Binding a NADAR family protein with a helical minibinder

The surface that this binder covers, on a NADAR family protein from a Lachnospiraceae bacterium, is made of a short strand, loops bearing aromatic rings, and helices with polar and charged side chains. The 78-residue binder meets it with an N-terminal loop and two helices.

Target sequence: MEKIDSFTGEYEFLSNFTYSPITRYGISVPTAEHAFQMLKATNFNDMQYIAQAHTPGLAKSRGRAVNMRGDWEQVKYEVMYAVQVDKYQQNPQLLKKLLATGDAELEEGNWWHDNIWGNCKCDRCKNIEGRNMLGEILMRVRSELSGNDNPQTTKSAN

Starting binder: QNELSKEQIEETLKHQKLRRMAIKFFPKLRKKLNKKRREELKEAFAENLEEIEEMPFEEALERFKKFQAKQEELAKNQ

Modelled complex:
């Protein structure tokens, strides 16, 4: 099967840093990174502080600075999954692009040492196989949002 | 109101464009470098990318231009 291992060019829309407006808890943010980071917060003021960042990089930095929820490491996968569902359900043009990737393997290749959400290709990380949790979530969301009216449209389901 | 501002949208789109420029720069320069300089470029790029992504666009663009010029100068002097 095909493999998409870089979220650039025509696949840039798969990146958490790309413009993809999301509304959750009545707060609208411009990227999935903002949405993910604000869900670390334990109160509405901190959520707004993160959501108001002018860049997704700043949202990430602010997410590191707030008092985060105590169960974060246990829930972060499911939070990212929920954010990706929001992104593609609220942006039909992006969902169309996601579904167009068919059954290709999706891997977030990167150069900034992220081996949890992606797979870093730099020389320092060459002996680490990244977990690619974002890619796994995207493939899960792609499958689940394909043919949403009826579970029988997913051929791999028992 | 908790709606997206025009400024936040514009800043996000401008940073996307800058990110595309940065991604294209690295492979082009890398081809001109010896092995030692390639490793130095990878480290310098990773260090600067995180800082650039946090900045407002105008500051990020100036920082990227300075980074780009410095790396091109180092390539000429290898």
């Amino acid at each position: 099967m095909e493999k998409i291992d870089s979220f650039t060019g025509e696949y840039e829309f798969l990146s958490n840093f790309t413009y993809s407006p999301i509304t959750r808890y009545g707060i609208s943010v411009p990227t999935a990174e903002h949405a993910f980071q604000m869900l670390k917060a334990t109160n509405f003021n901190d959520m707004q502080y993160i959501a108001q960042a002018h860049t997704p990089g700043l949202a990430k930095s602010r997410g590191r600075a707030v008092n985060m929820r105590g169960d974060w490491e246990q829930v972060k996968y499911e939070v990212m999954y929920a954010v990706q569902v929001d992104k593609y359900q609220q942006n039909p043009q992006l969902l169309k692009k996601l579904l167009a990737t068919g059954d290709a393997e999706l891997e977030e290749g990167n150069w900034w040492h992220d081996n949890i959400w992606g797979n870093c290709k730099c020389d320092r990380c060459k002996n680490i196989e990244g977990r690619n949790m974002l890619g796994e979530i995207l493939m899960r969301v792609r499958s689940e949002l394909s043919g949403n009216d009826n579970p029988q449209t997913t051929k791999s389901a028992n | 109101q908790n709606e997206l501002s025009k400024e936040q949208i514009e800043e996000t789109l401008k940073h996307q464009k800058l990110r595309r420029m940065a991604i294209k720069f690295f492979p082009k320069l890398r081809k001109k470098l010896n092995k030692k300089r390639r490793e130095e470029l990878k480290e310098a790029f990773a260090e600067n990318l995180e800082e650039i992504e946090e900045m407002p666009f105008e500051e990020a663009l100036e920082r990227f231009k300075k980074f780009q010029a410095k790396q091109e100068e180092l390539a000429k002097n290898q």

All structures and outcomes here come from computational predictions assessed at the interface, not from measurement. Each design is made from, and compared with, the best so far, called the working design. Edited residues always belong to the binder.

The form of the binder with Ile9 to Val, Arg20 to Met and Glu54 to Asp is predicted to grip the target less tightly. On the first helix, Val9 still rests against the target's Tyr19, but neutral Met20 gives up the salt bridge to target Glu12. On the second, the shorter Asp54 hydrogen-bonds to target Ser61 and no longer pairs with target Arg64. The lost charge pairs are a plausible cause.

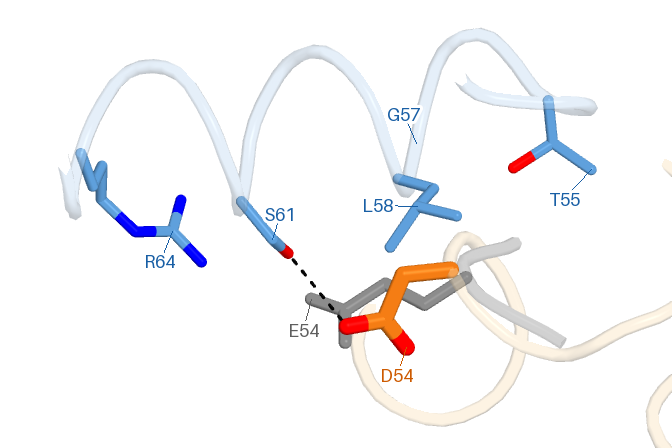
Glu54 to Asp, with the old side chain gray, the new one orange, and target residues including Ser61 and Arg64 blue. Each close-up shows one of several predicted models, with close polar atoms joined by dashes; a bond that most other predictions lack is treated as absent in the text.

In comparison to the working design, the binder carrying Asn2 to His, Ile9 to Val and Gln16 to Lys shows a large loss of predicted affinity. It cannot be placed reliably, so its new contacts are unknown. At stake are the hydrogen bonds from Asn2, in the loop, to target Gln48 and from Gln16, on the first helix, to the backbone of target Tyr19.

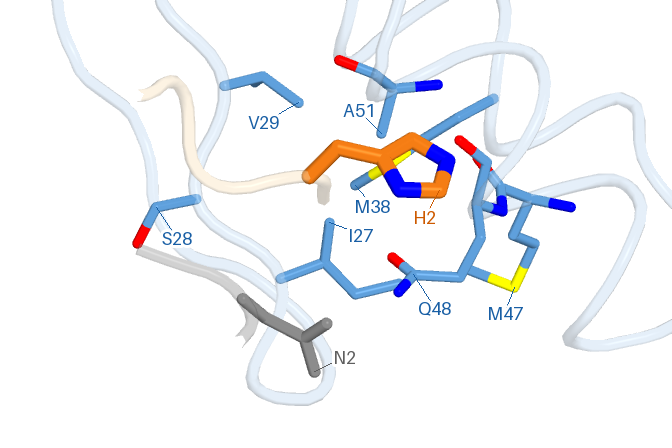
Asn2 to His, laid onto the earlier pose, near target Ile27, Ser28 and Gln48.

If Ile9 to Tyr and Gln16 to Leu are introduced, the predicted verdict for binding is severe impairment. Again no dependable pose emerges. Leucine cannot make glutamine's side-chain hydrogen bond, and a ring at position 9 may crowd the target's Tyr19.

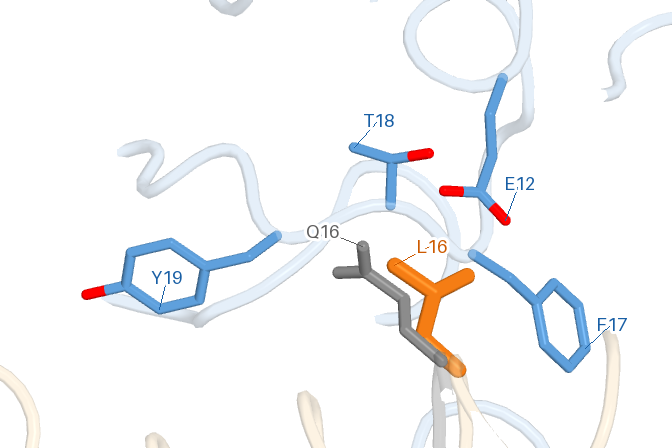
Gln16 to Leu beside target Glu12, Phe17, Thr18 and Tyr19.

The form with Glu39 to Phe, Glu50 to Arg and Glu53 to Tyr, all on the second helix, is expected to grip far less tightly. Phe39 removes a charge clash with target Asp123 but finds no lasting partner. Arg50 loses the salt bridge to target Arg64, and Tyr53 keeps its backbone bond to target Thr55 while leaving target Phe17. The helix seems to surrender contacts without replacing them.

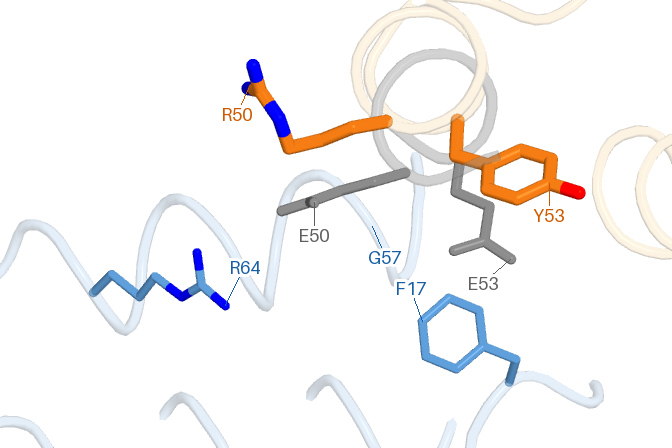
Glu53 to Tyr and Glu50 to Arg with target Phe17, Gly57 and Arg64.

Compared with the working design, the binder carrying Lys42 to Gln and Glu50 to Asp shows a gain in predicted affinity. On the second helix, Gln42 trades a salt bridge with target Asp123 for a hydrogen bond to the backbone of target Trp111 and contact with target Cys122. Asp50 lets go of target Arg64. Meanwhile the binder's Gln16, Arg19 and Arg30 gain contacts with the target's Glu12, Phe17 and Trp111, respectively, which suggests a better seated first helix. Both edits enter the working design.

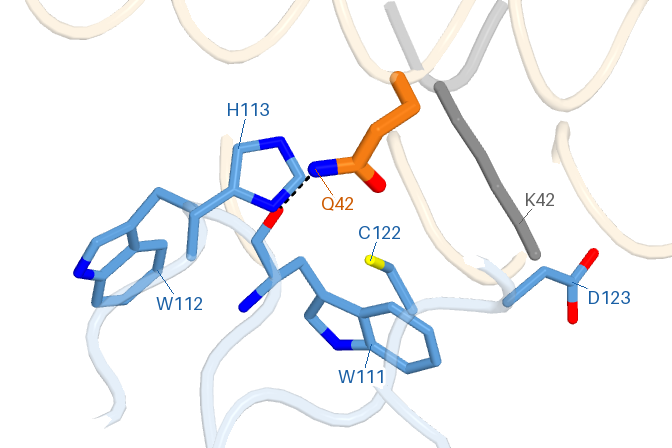
Lys42 to Gln among target Trp111, Cys122 and Asp123.

If Gln16 to Arg, Glu43 to Phe and Leu49 to Val are introduced, predicted binding is greatly impaired. With no trustworthy pose, we reason from the old contacts. Phenylalanine cannot replace the salt bridge from Glu43 to target Arg124, valine may fall short of target Trp112, and arginine may not fit Gln16's place beside target Thr18.

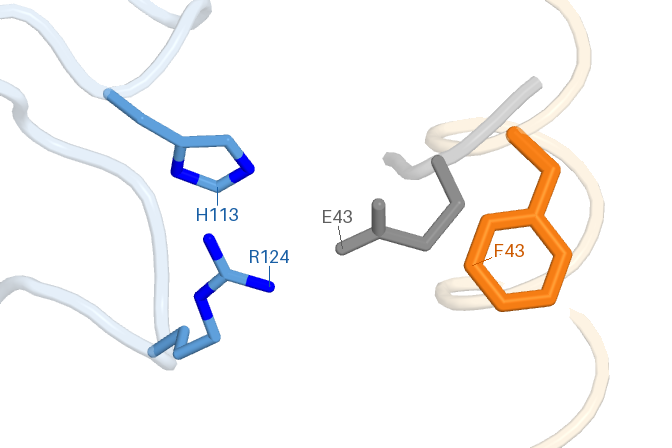
Glu43 to Phe, laid onto the earlier pose, near target His113 and Arg124.

The form with His15 to Ile, Gln16 to Ala and Glu54 to Ala is modelled as gripping much less tightly. Ile15 still touches target Thr55, so suspicion falls on the alanines. Ala16 loses the hydrogen bonds to the target's Glu12 and Tyr19, and Ala54 loses the salt bridge to target Arg64. Their methyl groups only graze the surface.

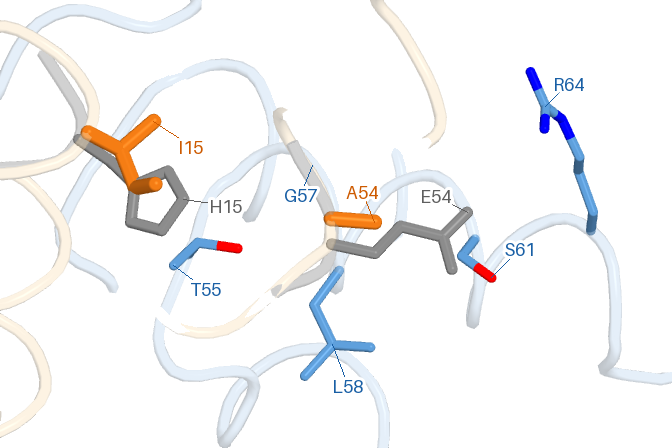
Glu54 to Ala and His15 to Ile with target Thr55, Ser61 and Arg64.

Against the working design, the binder carrying Glu3 to Arg, Glu11 to Tyr and Gln16 to Asn shows a large loss of computed affinity. Position 3 stays at the fringe, and Tyr11 keeps the contact with target His54. The shorter Asn16 bonds to the backbone of target Phe17 and Tyr19 but no longer reaches target Glu12. Glutamine's length may matter, though these modest changes do not fully explain the loss.

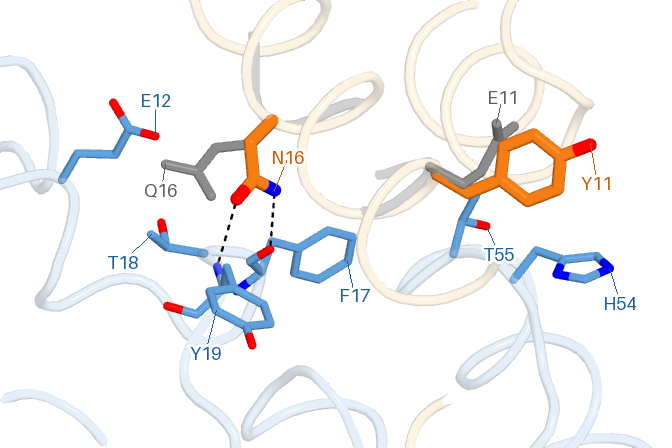
Gln16 to Asn and Glu11 to Tyr with target Glu12, Phe17, Tyr19 and His54.

If Gln1 to Arg, Ile9 to Val and Gln42 to Tyr are introduced, the predicted verdict is essentially no change. Arg1 drops a backbone bond to target Ser28, and Val9 stays on target Tyr19. Tyr42 loses the hydrogen bond to target Trp111 but lies against the target's Trp111, Cys122 and Asp123, while binder Arg38 gains a salt bridge to that aspartate. Gains and losses seem to cancel, and the edits are not kept.

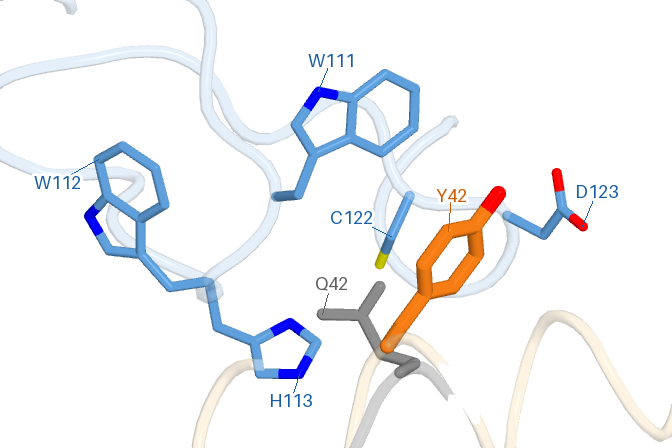
Gln42 to Tyr beside target Trp111, Cys122 and Asp123.

The form with Thr12 to Leu and Gln42 to Trp is predicted to grip far less tightly. Its placement is uncertain. Thr12, on the first helix, sits against the target's Tyr19 and Pro30, and Gln42 against the target's Trp111 loop. Either larger replacement might fit poorly.

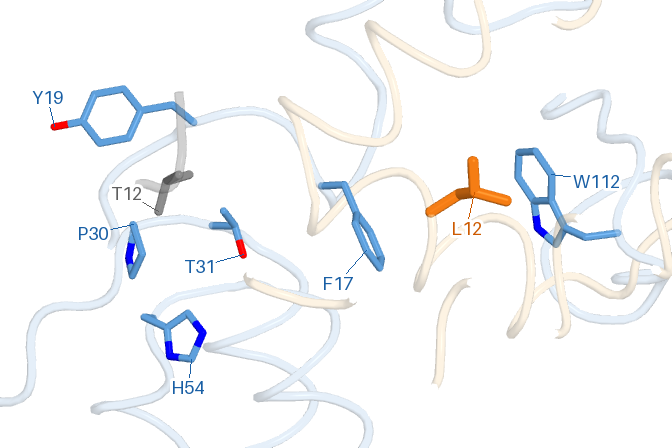
Thr12 to Leu, laid onto the earlier pose, near target Tyr19 and Pro30.

Relative to the working design, the binder carrying Leu4 to Phe, Glu43 to Ala and Glu53 to Thr shows a steep loss of predicted affinity. No reliable complex is available to inspect. Alanine cannot pair with target Arg124, threonine may miss target Phe17, and a rigid ring may not suit Leu4's niche by the target's Pro21 and Pro30.

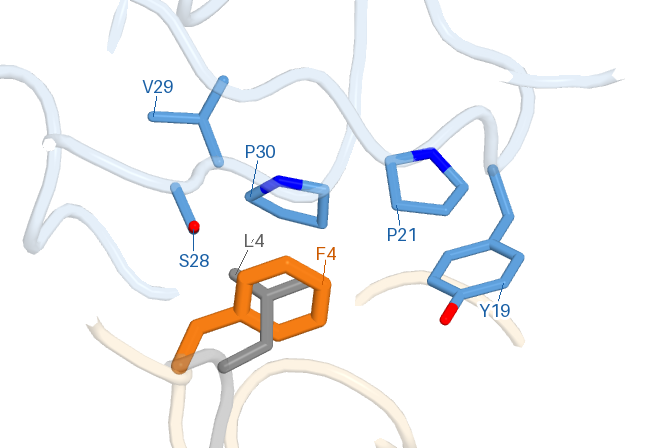
Leu4 to Phe with target Pro21, Ser28, Val29 and Pro30.

If Gln8 to Asp and Arg19 to Lys are introduced on the first helix, modelled binding is severely impaired. Gln8 hydrogen-bonds to the backbone of target Ala51 and Ala53. Aspartate, shorter and lacking an amide donor, bonds to target His54 instead. Lys19 only brushes target Phe17, where arginine lay against it. Both changes may contribute.

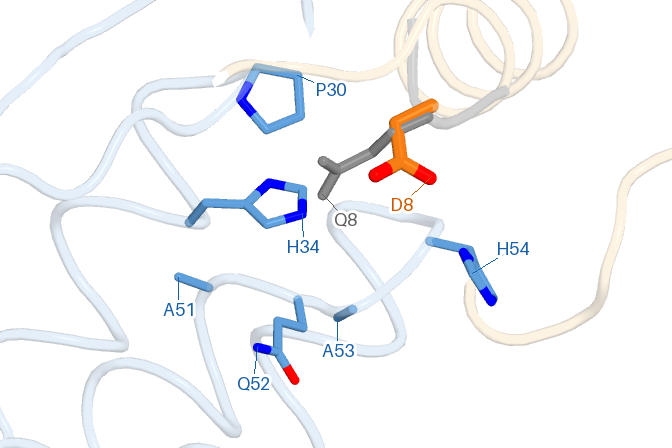
Gln8 to Asp near target Pro30, Ala51, Ala53 and His54.

The form with Gln8 to Pro and Glu54 to Leu is expected to grip much less tightly. The pose is unresolved, but chemistry suggests reasons. Proline cannot supply Gln8's hydrogen bonds and may disturb the helix, and leucine offers no charge to target Arg64.

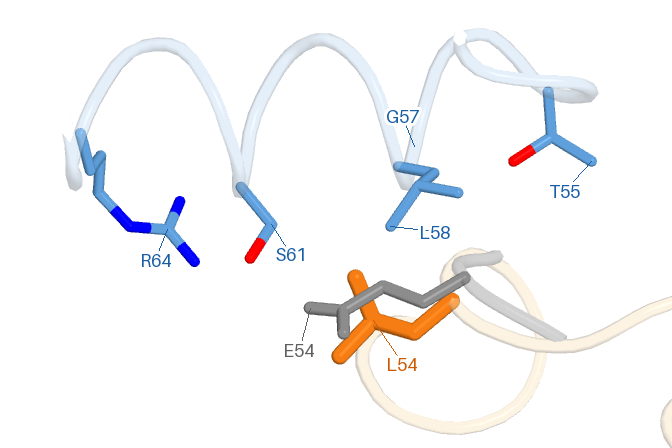
Glu54 to Leu with target Leu58, Ser61 and Arg64.

In comparison to the working design, the binder carrying Leu4 to Ile, Phe26 to Leu and Glu43 to Asp shows a gain in computed affinity. Each keeps its partners: Ile4 in the niche by target Pro21 and Pro30, Leu26 of the first helix on target Trp111, and Asp43 paired with target Arg124. Elsewhere binder Ala46 meets target Trp112 and binder Asn2 regains target Gln48, while binder Gln16 loses target Glu12. A subtly better fit is plausible, but no single edit can be credited. All three enter the working design.

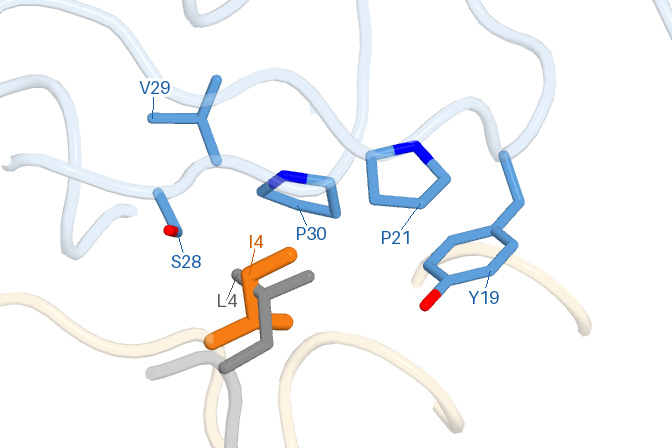
Leu4 to Ile among target Pro21, Ser28, Val29 and Pro30.

If Ile4 to Leu, Gln8 to Ile and Glu11 to Asn are introduced, the predicted verdict is impairment. Leu4 keeps the same neighbours, and Asn11 bonds to the backbone of target His54. Ile8 still touches target Pro30 but cannot hydrogen-bond to the target's Ala51 and Ala53. That loss, with a looser hold by binder Asn2, probably outweighs the new bond.

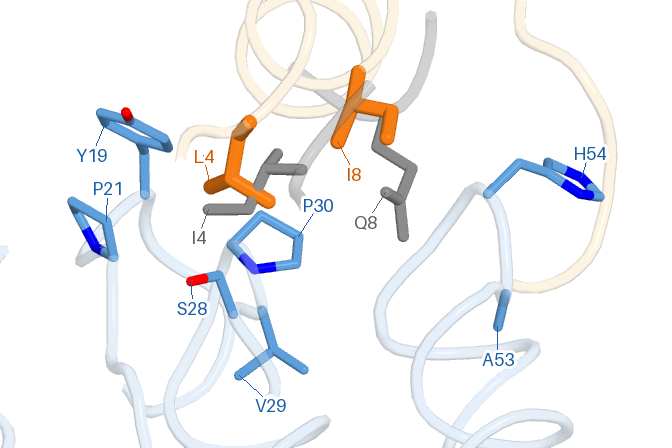
Ile4 to Leu and Gln8 to Ile with target Pro21, Pro30 and Ala53.

The form with Asn2 to Leu and Thr12 to Val is predicted to grip about as tightly as the working design. Leu2 loses the bond to target Gln48 but keeps the backbone pairing with target Ser28, which needs no particular side chain. Val12, close to threonine in size, stays on target Tyr19 and adds the target's Pro30 and Thr31. Neither edit is kept.

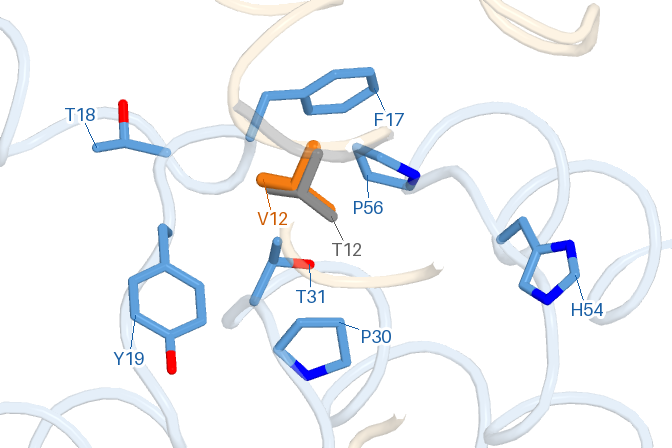
Thr12 to Val beside target Tyr19, Pro30 and Thr31.

Compared with the working design, the binder carrying Thr12 to Ile, Lys14 to Glu and Glu53 to Asp shows a loss of predicted affinity. Ile12 spreads from target Tyr19 to the target's Pro30, Thr31, Thr55 and Pro56. Position 14 has no stable partner before or after, and Asp53 keeps the glutamate's contacts. The contacts do not explain this result, and touching more surface is no guarantee of a gain.

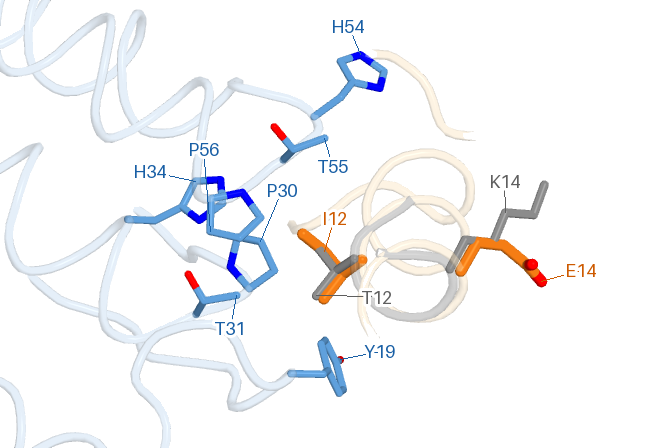
Thr12 to Ile and Lys14 to Glu with target Tyr19, Pro30, Thr55 and Pro56.

If Glu11 to Arg, Gln16 to Lys and Glu54 to Met are introduced, computed binding is greatly impaired. Arg11 stays on target His54. Lys16 forms a salt bridge with target Glu12 but abandons the target's Thr18 and Tyr19. Met54 keeps target Leu58 while losing the polar links to target Ser61 and Arg64. The new charge pair apparently cannot repay these losses.

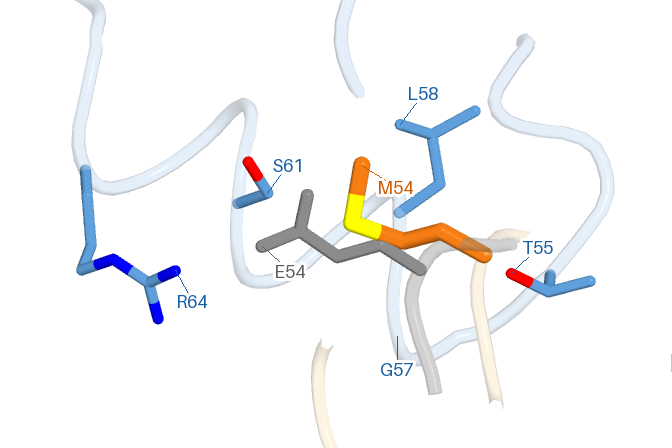
Glu54 to Met near target Leu58, Ser61 and Arg64.

The form with Thr12 to Val and Asp50 to Glu is modelled as gripping just about as tightly. Val12 again adds the target's Pro30 and Thr31, and the longer Glu50 moves its salt bridge from target Lys60 to target Arg64. This looks like an even exchange, and the working design stands.

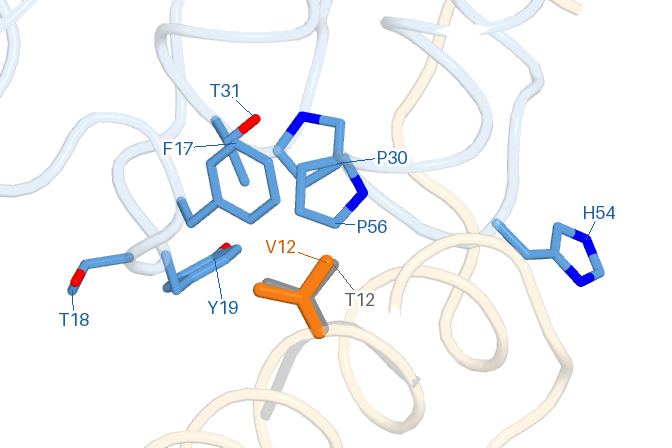
Thr12 to Val with target Tyr19, Pro30 and Thr31.

The best design overall carries Leu4 to Ile, Phe26 to Leu, Lys42 to Gln, Glu43 to Asp and Glu50 to Asp. It is predicted to bind far better than the starting binder, and its interface is modelled with confidence.

Final binder: QNEISKEQIEETLKHQKLRRMAIKFLPKLRKKLNKKRREELQDAFAENLDEIEEMPFEEALERFKKFQAKQEELAKNQ

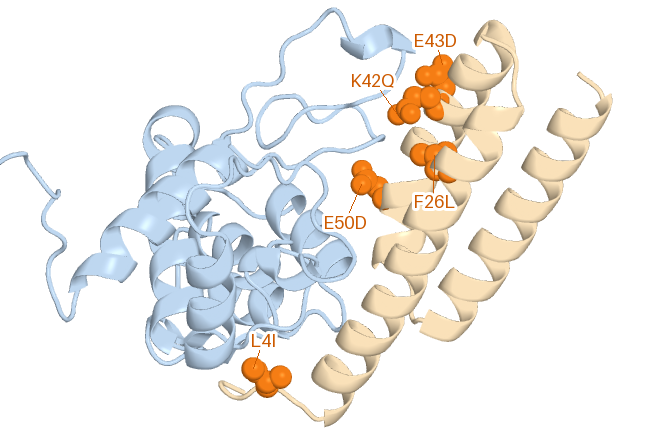
The whole final complex, with the target pale blue, the binder pale orange, and side chains that differ from the start as orange spheres.

What does this target want? The predictions favor glutamine at binder positions 8 and 16, where amides reach the target's backbone, and glutamate at 54, long enough to pair with target Arg64. Every design that replaces one of these, or Glu53 on target Phe17, fares worse, although always in company with other edits. They also favor an acid at 43 facing target Arg124, and Gln42 together with Asp50.

Around these polar anchors, the predictions favor closely fitted nonpolar contact: an aliphatic side chain at binder position 4, residues 9, 12 and 13 against target Tyr19, Leu26 on target Trp111, and Phe45, Ala46 and Leu49 on target Trp112, with binder Arg19 spanning the target's Phe17 and Trp112. Binder positions 2, 42 and 50 allow some variety, and valine is tolerated at 9 and 12. The changes to avoid, as far as these combined edits show, are altering the reach or chemistry of the glutamines at 8 and 16 or the glutamates at 53 and 54, removing the charge at 43, enlarging position 12 beyond valine, and placing aromatic rings at 4 or 9.